# Designing an antibody against an ArsR-type helix-turn-helix protein

The target is an HTH arsR-type domain-containing protein from Bacteroidota: MRKTKVTFDNEKLHVSCELMRALAHPLRLKILEFIDMNDCIHVNKIYNTLNLEQSITSQHLRILRLAGVVEANRDGKYIHYTINYDIVEKAKRAVNRFLGK

The starting binder is an antibody Fv: VH: DVQLQESGPSLVKPSQTLSLTCSVTGDSITDDSWSWIRKFPGNRLEYMGYVTGLGITNYNPSLKSRISITRDTSKNQYYLDLNSVTTEDTATYYCANSGLDYWGQGTLVTVSA VL: DIVLTQSPATLSVTPGNSVSLSCRASQSVGSHLHWYQQKSHESPRLLIKFGSTLESGIPSRFSGSGSGTDFTLSINSVETEDFGMYFCQQRLRSSRTFGGGTKLEIK

Computed backbone of the complex, before any changes:
């Protein structure tokens, strides 16, 4: 019987799947890349620079926020987004563990 | 408005598990991330960890093998379990959202033989 | 891990005077530095987020500056309600470290 390359327990598997699902979208990765390049950025700059509709941008940012990948912070009438690098590192470690790294 | 309230024992013996409950009202715990913080004697604060709206946890590395944060979305509660406590774990424990703009009142937990 | 060093440990001030509190990080935290006030028998209260953004409901006499490793919280014309503990916190790394605090007390 072959051994698996990755050892899972049920709770860690579920958490890993939810995090990967949040990251598994080309547009969400583009949004994350843009936020990363700017450290902290207003939501209007995200959708204006990436040429996205405001409602679509907000939906993707909510998915990232609920997974903890980004944090939303009010700055007056604007909302800034920042990346939670702890969560991104957790995702990176999960992928590396799956690939045997 | 969002309100948080810690509950649990005020006295725990060394080597046991410290278990606390945070009851959240005014928001669903699935709509934010939720944290545990503690304040030691001498006014030193330590961030312990958090759980996201999707149930993803992230812990302070100094606590990594001893800490567990879980939740019950049907009760709108989240929990702290800290294993193998010592007298050095005596502190006031706070629950808060991850932005730390909403805090509970805090509960003093003493670890003593 | 990232160590935050706050100075001074205690600061005595007469109400009406202005003060500055220092927070230094052992490595860069970018703009991921937040300030809290804690009065006796109260929970901590967020004052400043991301180095310089004033939290809603916080008096404008509070301000924050700095980035990277050196951060300052300023209180212009200290009022009697401002006495208590002040903490900085980094939220770049998972430890989300707090500084040791500065006690602001009446002179």

The site includes a largely hydrophobic helical patch (Val15, Leu19, Leu66, Ala67, Ile87), more polar strands (Glu71 to Asp75, His80, Thr82) and a loop bearing acidic Asp39. Antibody residues are labelled heavy-chain or light-chain, and unlabelled residues belong to the target. Numbering runs sequentially along each chain.

All structures and changes in binding described here are computed, and none has been checked by experiment. Each mutant is compared with the baseline, the best design so far.

## 1. Heavy-chain 50, light-chain 50

Heavy-chain Tyr50 rests against Ile87, and light-chain Phe50 against Asn73 and Thr82. What follows from changing heavy-chain tyrosine 50 to serine and light-chain phenylalanine 50 to asparagine?

The pair is predicted to weaken binding greatly and is dropped. No reliable pose emerges, but small polar groups probably cannot replace the packing of two aromatic rings.

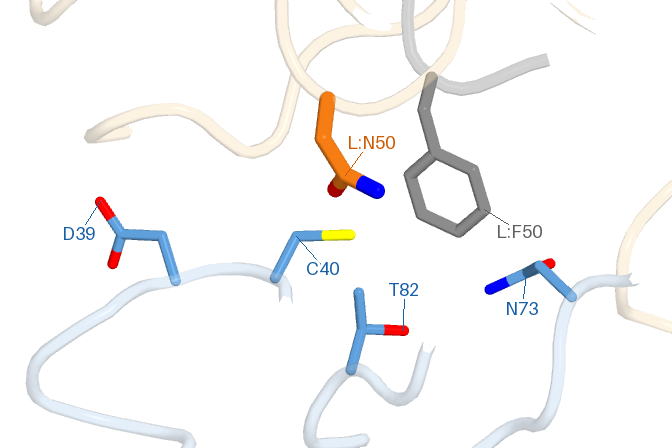
Light-chain phenylalanine 50 to asparagine near Asn73 and Thr82, with the old side chain gray, the new one orange and target residues blue. Throughout, dashed lines are the polar contacts of just the one model drawn; the discussion ignores those that don't recur across predictions.

## 2. Light-chain 50 and 96

Light-chain Arg96 forms a salt bridge with Glu71. What if light-chain arginine 96 goes to aspartate, while light-chain phenylalanine 50, against Asn73 and Thr82, goes to serine?

Binding is predicted to weaken, so the baseline stands. The pose is uncertain, though repulsion from Glu71 and lost ring packing are both plausible causes.

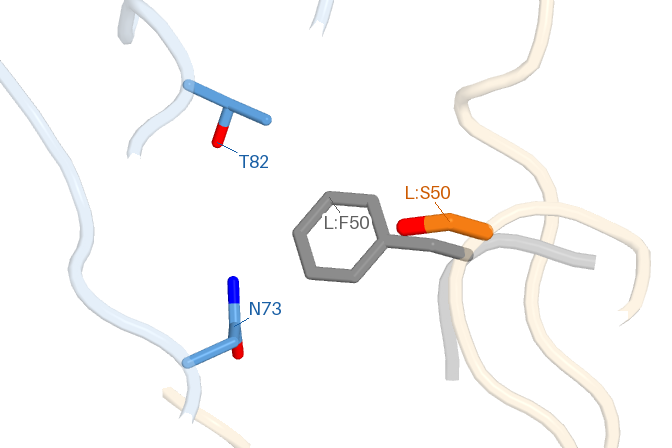
Light-chain phenylalanine 50 to serine beside Asn73 and Thr82.

## 3. Heavy-chain 54, light-chain 96

Heavy-chain Leu54 lies against Leu66 and Ala67, sharing a backbone hydrogen bond with Leu66. How does heavy-chain leucine 54 to alanine fare alongside light-chain arginine 96 to lysine, at the Glu71 salt bridge?

This mutant is predicted to weaken binding sharply and is discarded. Its contacts are unresolved. Alanine offers less hydrophobic surface, and lysine, although positive, may not reproduce arginine's geometry.

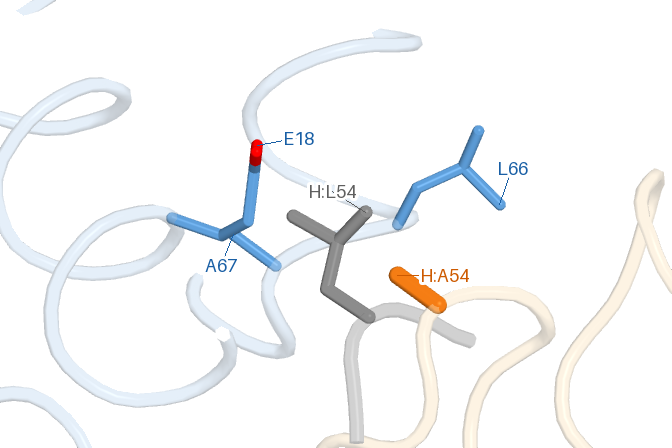
Heavy-chain leucine 54 to alanine near Glu18, Leu66 and Ala67.

## 4. Heavy-chain 56, light-chain 31

Heavy-chain Ile56 nestles among Val15, Leu19, Ala67 and Lys90, while light-chain Ser31 hydrogen-bonds to Asp39. What comes of heavy-chain isoleucine 56 to glutamate with light-chain serine 31 to lysine?

Predicted binding becomes much weaker, and neither edit stays. There is no dependable pose, but burying a charge in the hydrophobic patch is a likely cost.

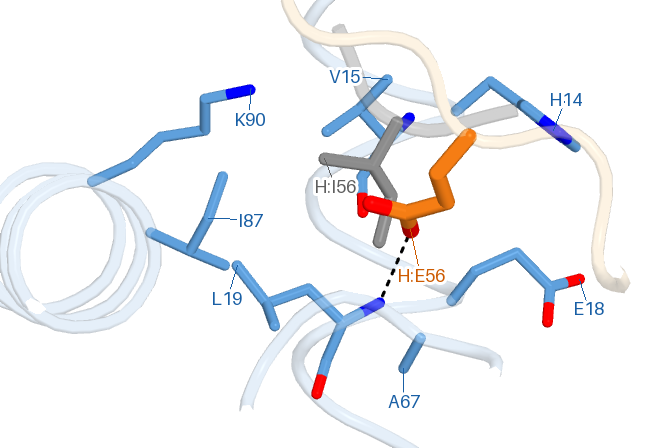
Heavy-chain isoleucine 56 to glutamate among Val15, Leu19, Ala67 and Lys90.

## 5. Heavy-chain 99, light-chain 32

Heavy-chain Gly99 has no stable contact, and light-chain His32 touches Thr82. What is the effect of heavy-chain glycine 99 to glutamine and light-chain histidine 32 to arginine?

Together they are predicted to strengthen binding, making this the baseline. Light-chain Arg32 still touches Thr82, adds a salt bridge with Asp39 and hydrogen-bonds to the Ile83 backbone, although light-chain Ser31 loses Asp39. Heavy-chain Gln99 only grazes Glu71, Ala72 and Asn73. Arginine's reach and charge may explain the gain, but neither edit is tested alone.

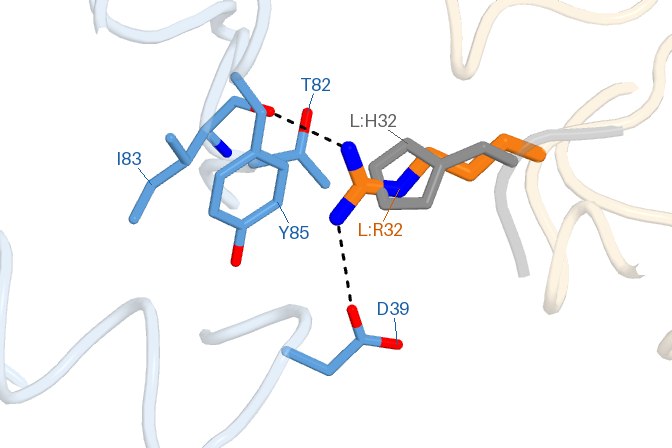
Light-chain histidine 32 to arginine with Asp39, Thr82 and Ile83.

## 6. Heavy-chain 31, light-chain 30

Heavy-chain Asp31 pairs with Arg62 and makes a backbone hydrogen bond to Arg65; light-chain Gly30 has no regular partner. What about heavy-chain aspartate 31 to glutamate plus light-chain glycine 30 to arginine?

The mutant is predicted to strengthen binding, and both edits carry forward. Heavy-chain Glu31 preserves the old contacts. Light-chain Arg30 forms a salt bridge with Asp39 and a hydrogen bond with Tyr85, and light-chain Ser31 regains Asp39. The acidic loop appears to welcome more positive charge.

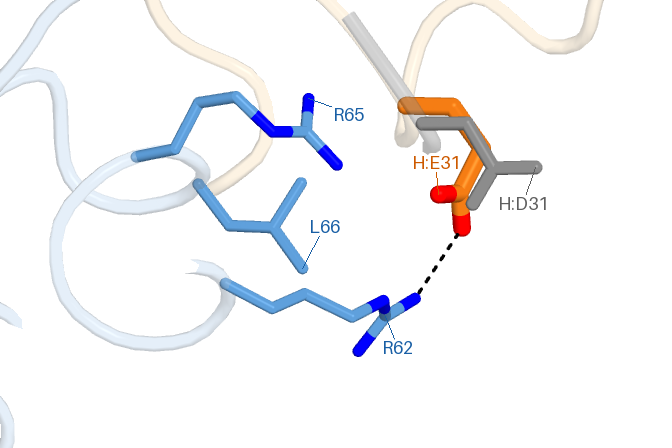
Heavy-chain aspartate 31 to glutamate beside Arg62 and Arg65.

## 7. Heavy-chain 52, 55 and 56

Heavy-chain Thr52 sits against Ala67 and Gly68, heavy-chain Gly55 skims Val15, and heavy-chain Ile56 occupies the hydrophobic patch. What happens with the heavy-chain edits threonine 52 to phenylalanine, glycine 55 to threonine and isoleucine 56 to threonine?

They are predicted to weaken binding severely and are rejected. Without a trustworthy pose, crowding by the ring, backbone strain from losing glycine and added polarity in the patch all remain possible.

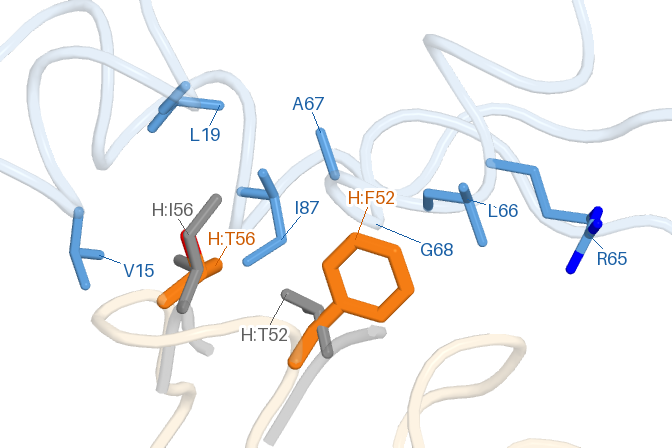
Heavy-chain threonine 52 to phenylalanine and isoleucine 56 to threonine, overlaid on the baseline pose near Val15, Leu19, Ala67 and Gly68.

## 8. Heavy-chain 50 and 58

Heavy-chain Tyr50 now hydrogen-bonds to Asn84 besides touching Ile87, and heavy-chain Asn58 hydrogen-bonds to Asp86. How do heavy-chain tyrosine 50 to methionine and heavy-chain asparagine 58 to arginine perform?

Weaker binding is predicted, and the baseline holds. Heavy-chain Arg58 takes over Asn84 and Ile87, while heavy-chain Met50 merely brushes Glu71. Heavy-chain Gly53 loses its backbone bond to Leu66 and heavy-chain Ile56 loses Lys90, suggesting that the loop seats less well.

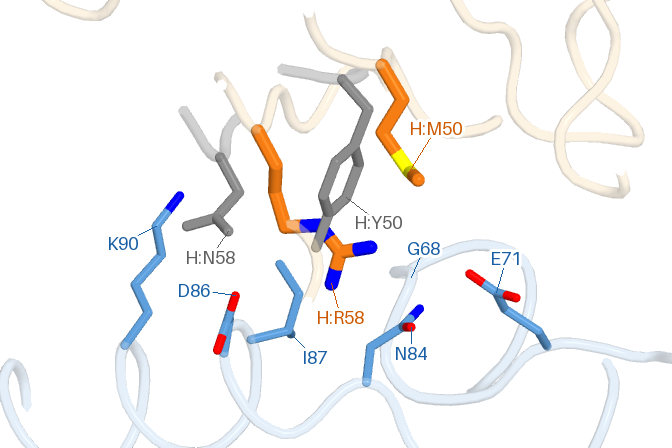
Heavy-chain tyrosine 50 to methionine and asparagine 58 to arginine near Glu71, Asn84, Asp86 and Ile87.

## 9. Light-chain 31, 32 and 94

Light-chain Ser31 bonds to Asp39, light-chain Arg32 engages Asp39, Thr82 and Ile83, and light-chain Ser94 touches Asp86. What results from the light-chain edits serine 31 to histidine, arginine 32 to serine and serine 94 to histidine?

Predicted binding is about the same, so the baseline stays. Light-chain Ser32 loses the arginine's contacts, but light-chain His31 hydrogen-bonds to Asp39 and light-chain His94 makes a backbone bond to Asp86. A new salt bridge between light-chain Arg91 and Glu71 may help compensate.

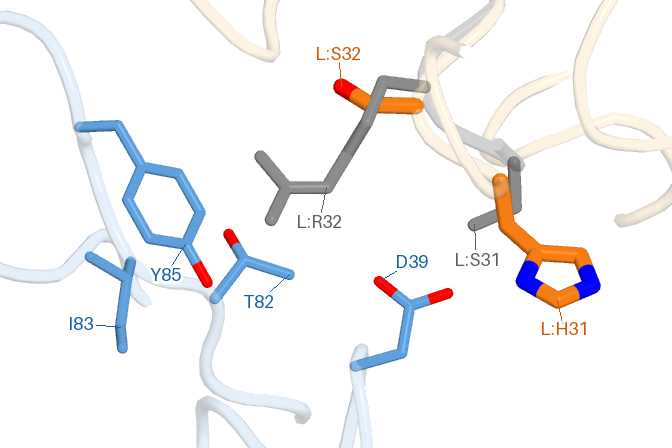
Light-chain serine 31 to histidine and arginine 32 to serine beside Asp39, Thr82 and Ile83.

## 10. Heavy-chain 31 and 56, light-chain 30

Heavy-chain Glu31 pairs with Arg62, heavy-chain Ile56 fills the hydrophobic patch, and light-chain Arg30 holds Asp39 and Tyr85. What if heavy-chain glutamate 31 goes to alanine, heavy-chain isoleucine 56 to aspartate and light-chain arginine 30 to glutamate?

The combination is predicted to weaken binding greatly and is set aside. It cannot be placed reliably, but probably sacrifices salt bridges while forcing charge against hydrophobic residues.

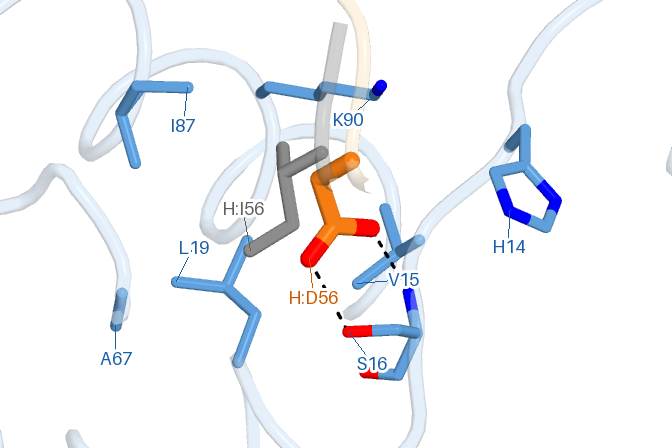
Heavy-chain isoleucine 56 to aspartate among Val15, Leu19, Ala67 and Lys90.

## 11. Light-chain 30 and 32

Both of these light-chain arginines form salt bridges with Asp39. How does binding respond to light-chain arginine 30 to alanine and light-chain arginine 32 to glutamate?

It is predicted to weaken, so the arginines remain. Light-chain Ala30 makes no lasting contact, and light-chain Glu32 scarcely reaches Thr82. Unlike mutant 9, this one removes both positive charges and adds a negative one, which Asp39 likely repels.

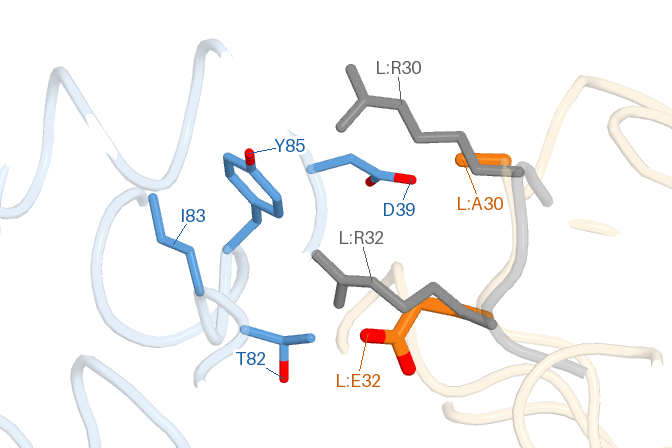
Light-chain arginine 30 to alanine and arginine 32 to glutamate near Asp39, Thr82 and Tyr85.

## 12. Light-chain 92 and 94

Light-chain Leu92 leans on Tyr85, and light-chain Ser94 on Asp86. What do light-chain leucine 92 to histidine and light-chain serine 94 to asparagine do?

They leave predicted binding essentially unchanged and are not adopted. Light-chain His92 still meets Tyr85, while light-chain Asn94 lightly touches Tyr85, Asp86 and Glu89. These positions seem tolerant.

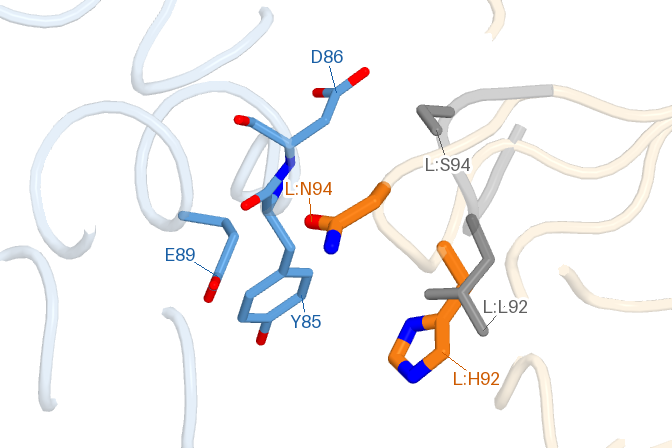
Light-chain leucine 92 to histidine and serine 94 to asparagine with Tyr85, Asp86 and Glu89.

## 13. Heavy-chain 54, light-chain 91

Heavy-chain Leu54 contacts Leu66 and Ala67, whereas light-chain Arg91 has no consistent partner. What follows from heavy-chain leucine 54 to isoleucine and light-chain arginine 91 to threonine?

Little change in binding is predicted, and the baseline is retained. Heavy-chain Ile54 keeps the old contacts and adds Glu18; light-chain Thr91 stays unengaged. One hydrophobic isomer apparently substitutes for the other.

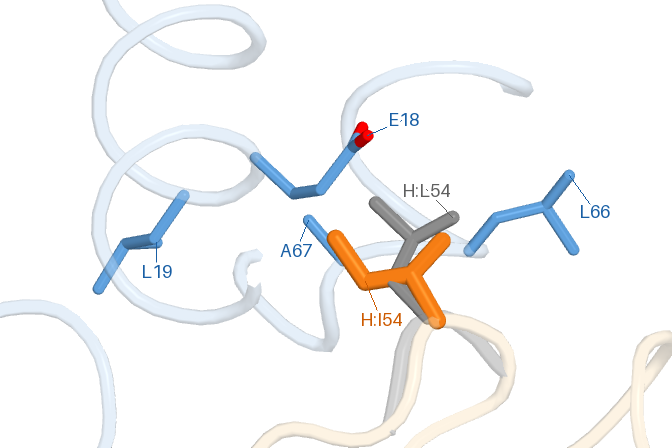
Heavy-chain leucine 54 to isoleucine beside Glu18, Leu66 and Ala67.

## 14. Heavy-chain 53, light-chain 94

Heavy-chain Gly53 shares a backbone hydrogen bond with Leu66, and light-chain Ser94 touches Asp86. How do heavy-chain glycine 53 to alanine and light-chain serine 94 to glycine fare?

The edits are predicted to strengthen binding and join the baseline. Heavy-chain Ala53 keeps the bond and now also presses against Leu66. Light-chain Gly94 makes a backbone bond to Asp86, and light-chain Arg93 settles against Tyr85. An added methyl in one loop and flexibility in the other may both improve the fit.

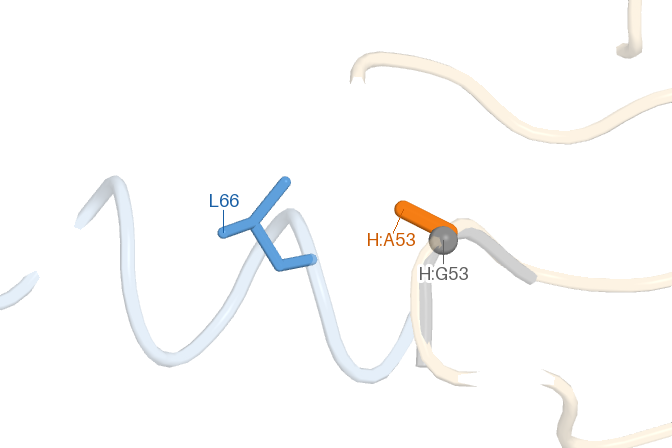
Heavy-chain glycine 53 to alanine next to Leu66.

## 15. Heavy-chain 50 and 56, light-chain 49

Heavy-chain Tyr50 meets Asn84 and Ile87, heavy-chain Ile56 sits in the hydrophobic patch, and light-chain Lys49 hydrogen-bonds to the Arg74 backbone. What comes of heavy-chain tyrosine 50 to leucine, heavy-chain isoleucine 56 to lysine and light-chain lysine 49 to aspartate?

Binding is predicted to weaken drastically, and none is kept. The pose is unreliable. The patch may accept positive charge no better than negative, though lost hydrogen bonds could also contribute.

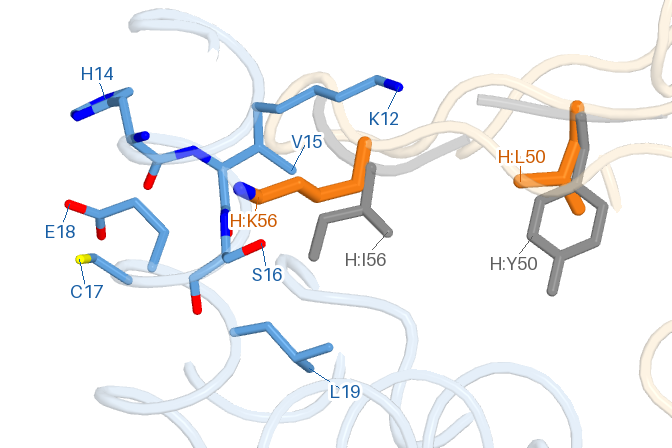
Heavy-chain isoleucine 56 to lysine and tyrosine 50 to leucine, overlaid on the baseline pose with Val15, Glu18 and Leu19.

## 16. Heavy-chain 54 and 56, light-chain 53

Heavy-chain Leu54 touches Leu66 and Ala67, heavy-chain Ile56 touches Val15, Leu19, Ala67 and Lys90, and light-chain Thr53 hardly reaches Asp75. What about heavy-chain leucine 54 to isoleucine, heavy-chain isoleucine 56 to valine and light-chain threonine 53 to methionine?

This mutant is predicted to strengthen binding and becomes the baseline. Heavy-chain Ile54 adds Glu18, heavy-chain Val56 keeps all but Ala67, and light-chain Met53 lies along Asp75 and His80. Since the first edit also appears in neutral mutant 13, methionine's reach or valine's fit may matter more, but neither is isolated.

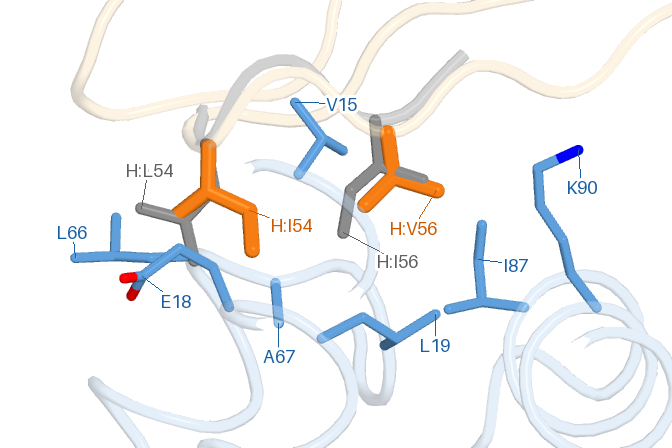
Heavy-chain leucine 54 to isoleucine and isoleucine 56 to valine among Val15, Glu18, Leu19 and Leu66.

## 17. Heavy-chain 29, light-chain 93

Heavy-chain Ile29 makes no persistent contact, and light-chain Arg93 rests on Tyr85. What happens with heavy-chain isoleucine 29 to valine and light-chain arginine 93 to lysine?

Predicted binding stays roughly level, and the baseline stands. Heavy-chain Val29 remains unengaged and light-chain Lys93 only grazes Asp86, so the lost Tyr85 contact seems dispensable.

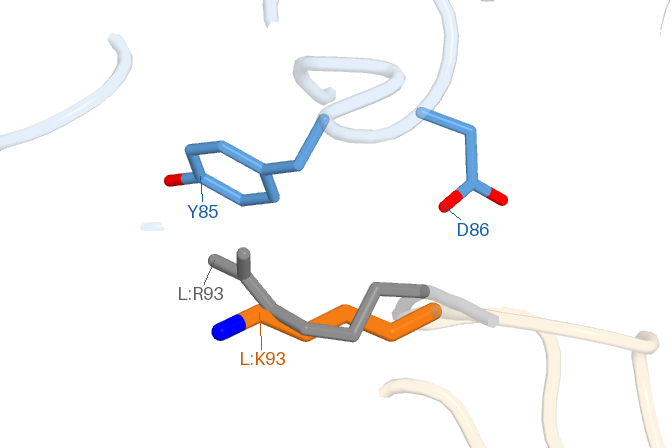
Light-chain arginine 93 to lysine near Tyr85 and Asp86.

## What this target wants

The best design is mutant 16, which also carries the edits of mutants 5, 6 and 14 and is predicted to bind far more strongly than the start: VH: DVQLQESGPSLVKPSQTLSLTCSVTGDSITEDSWSWIRKFPGNRLEYMGYVTAIGVTNYNPSLKSRISITRDTSKNQYYLDLNSVTTEDTATYYCANSQLDYWGQGTLVTVSA VL: DIVLTQSPATLSVTPGNSVSLSCRASQSVRSRLHWYQQKSHESPRLLIKFGSMLESGIPSRFSGSGSGTDFTLSINSVETEDFGMYFCQQRLRGSRTFGGGTKLEIK

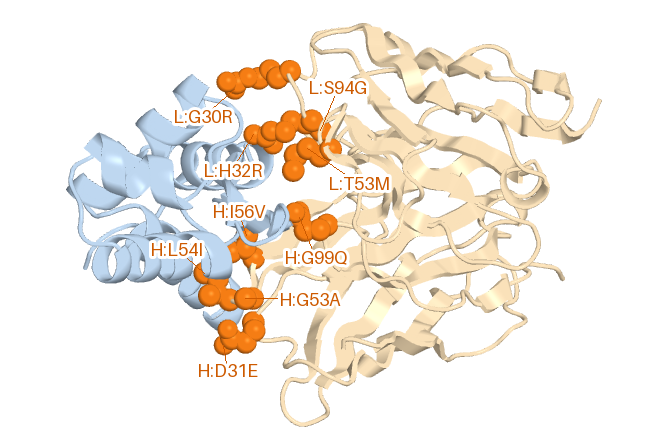
The final complex, with the target pale blue, the antibody pale orange and side chains that differ from the start as orange spheres.

Against the helical patch, the predictions favor compact hydrophobic side chains: alanine at heavy-chain 53, leucine or isoleucine at heavy-chain 54, and valine or isoleucine at heavy-chain 56. Near Asp39 they favor arginine at light-chain 30 and 32, although the latter can be replaced alongside other edits. The preferred design also keeps aromatic rings at position 50 of both chains, an acid at heavy-chain 31 for Arg62 and arginine at light-chain 96 for Glu71. Heavy-chain Gln99 and light-chain Met53 extend the interface along the strands, while light-chain 92 to 94 tolerate variety.

Because edits come in groups, these preferences are inferences. The predictions argue against charged or polar residues at heavy-chain 56, shrinking or removing the aromatic and hydrophobic anchors to any great extent, and placing acids opposite Asp39 or Glu71.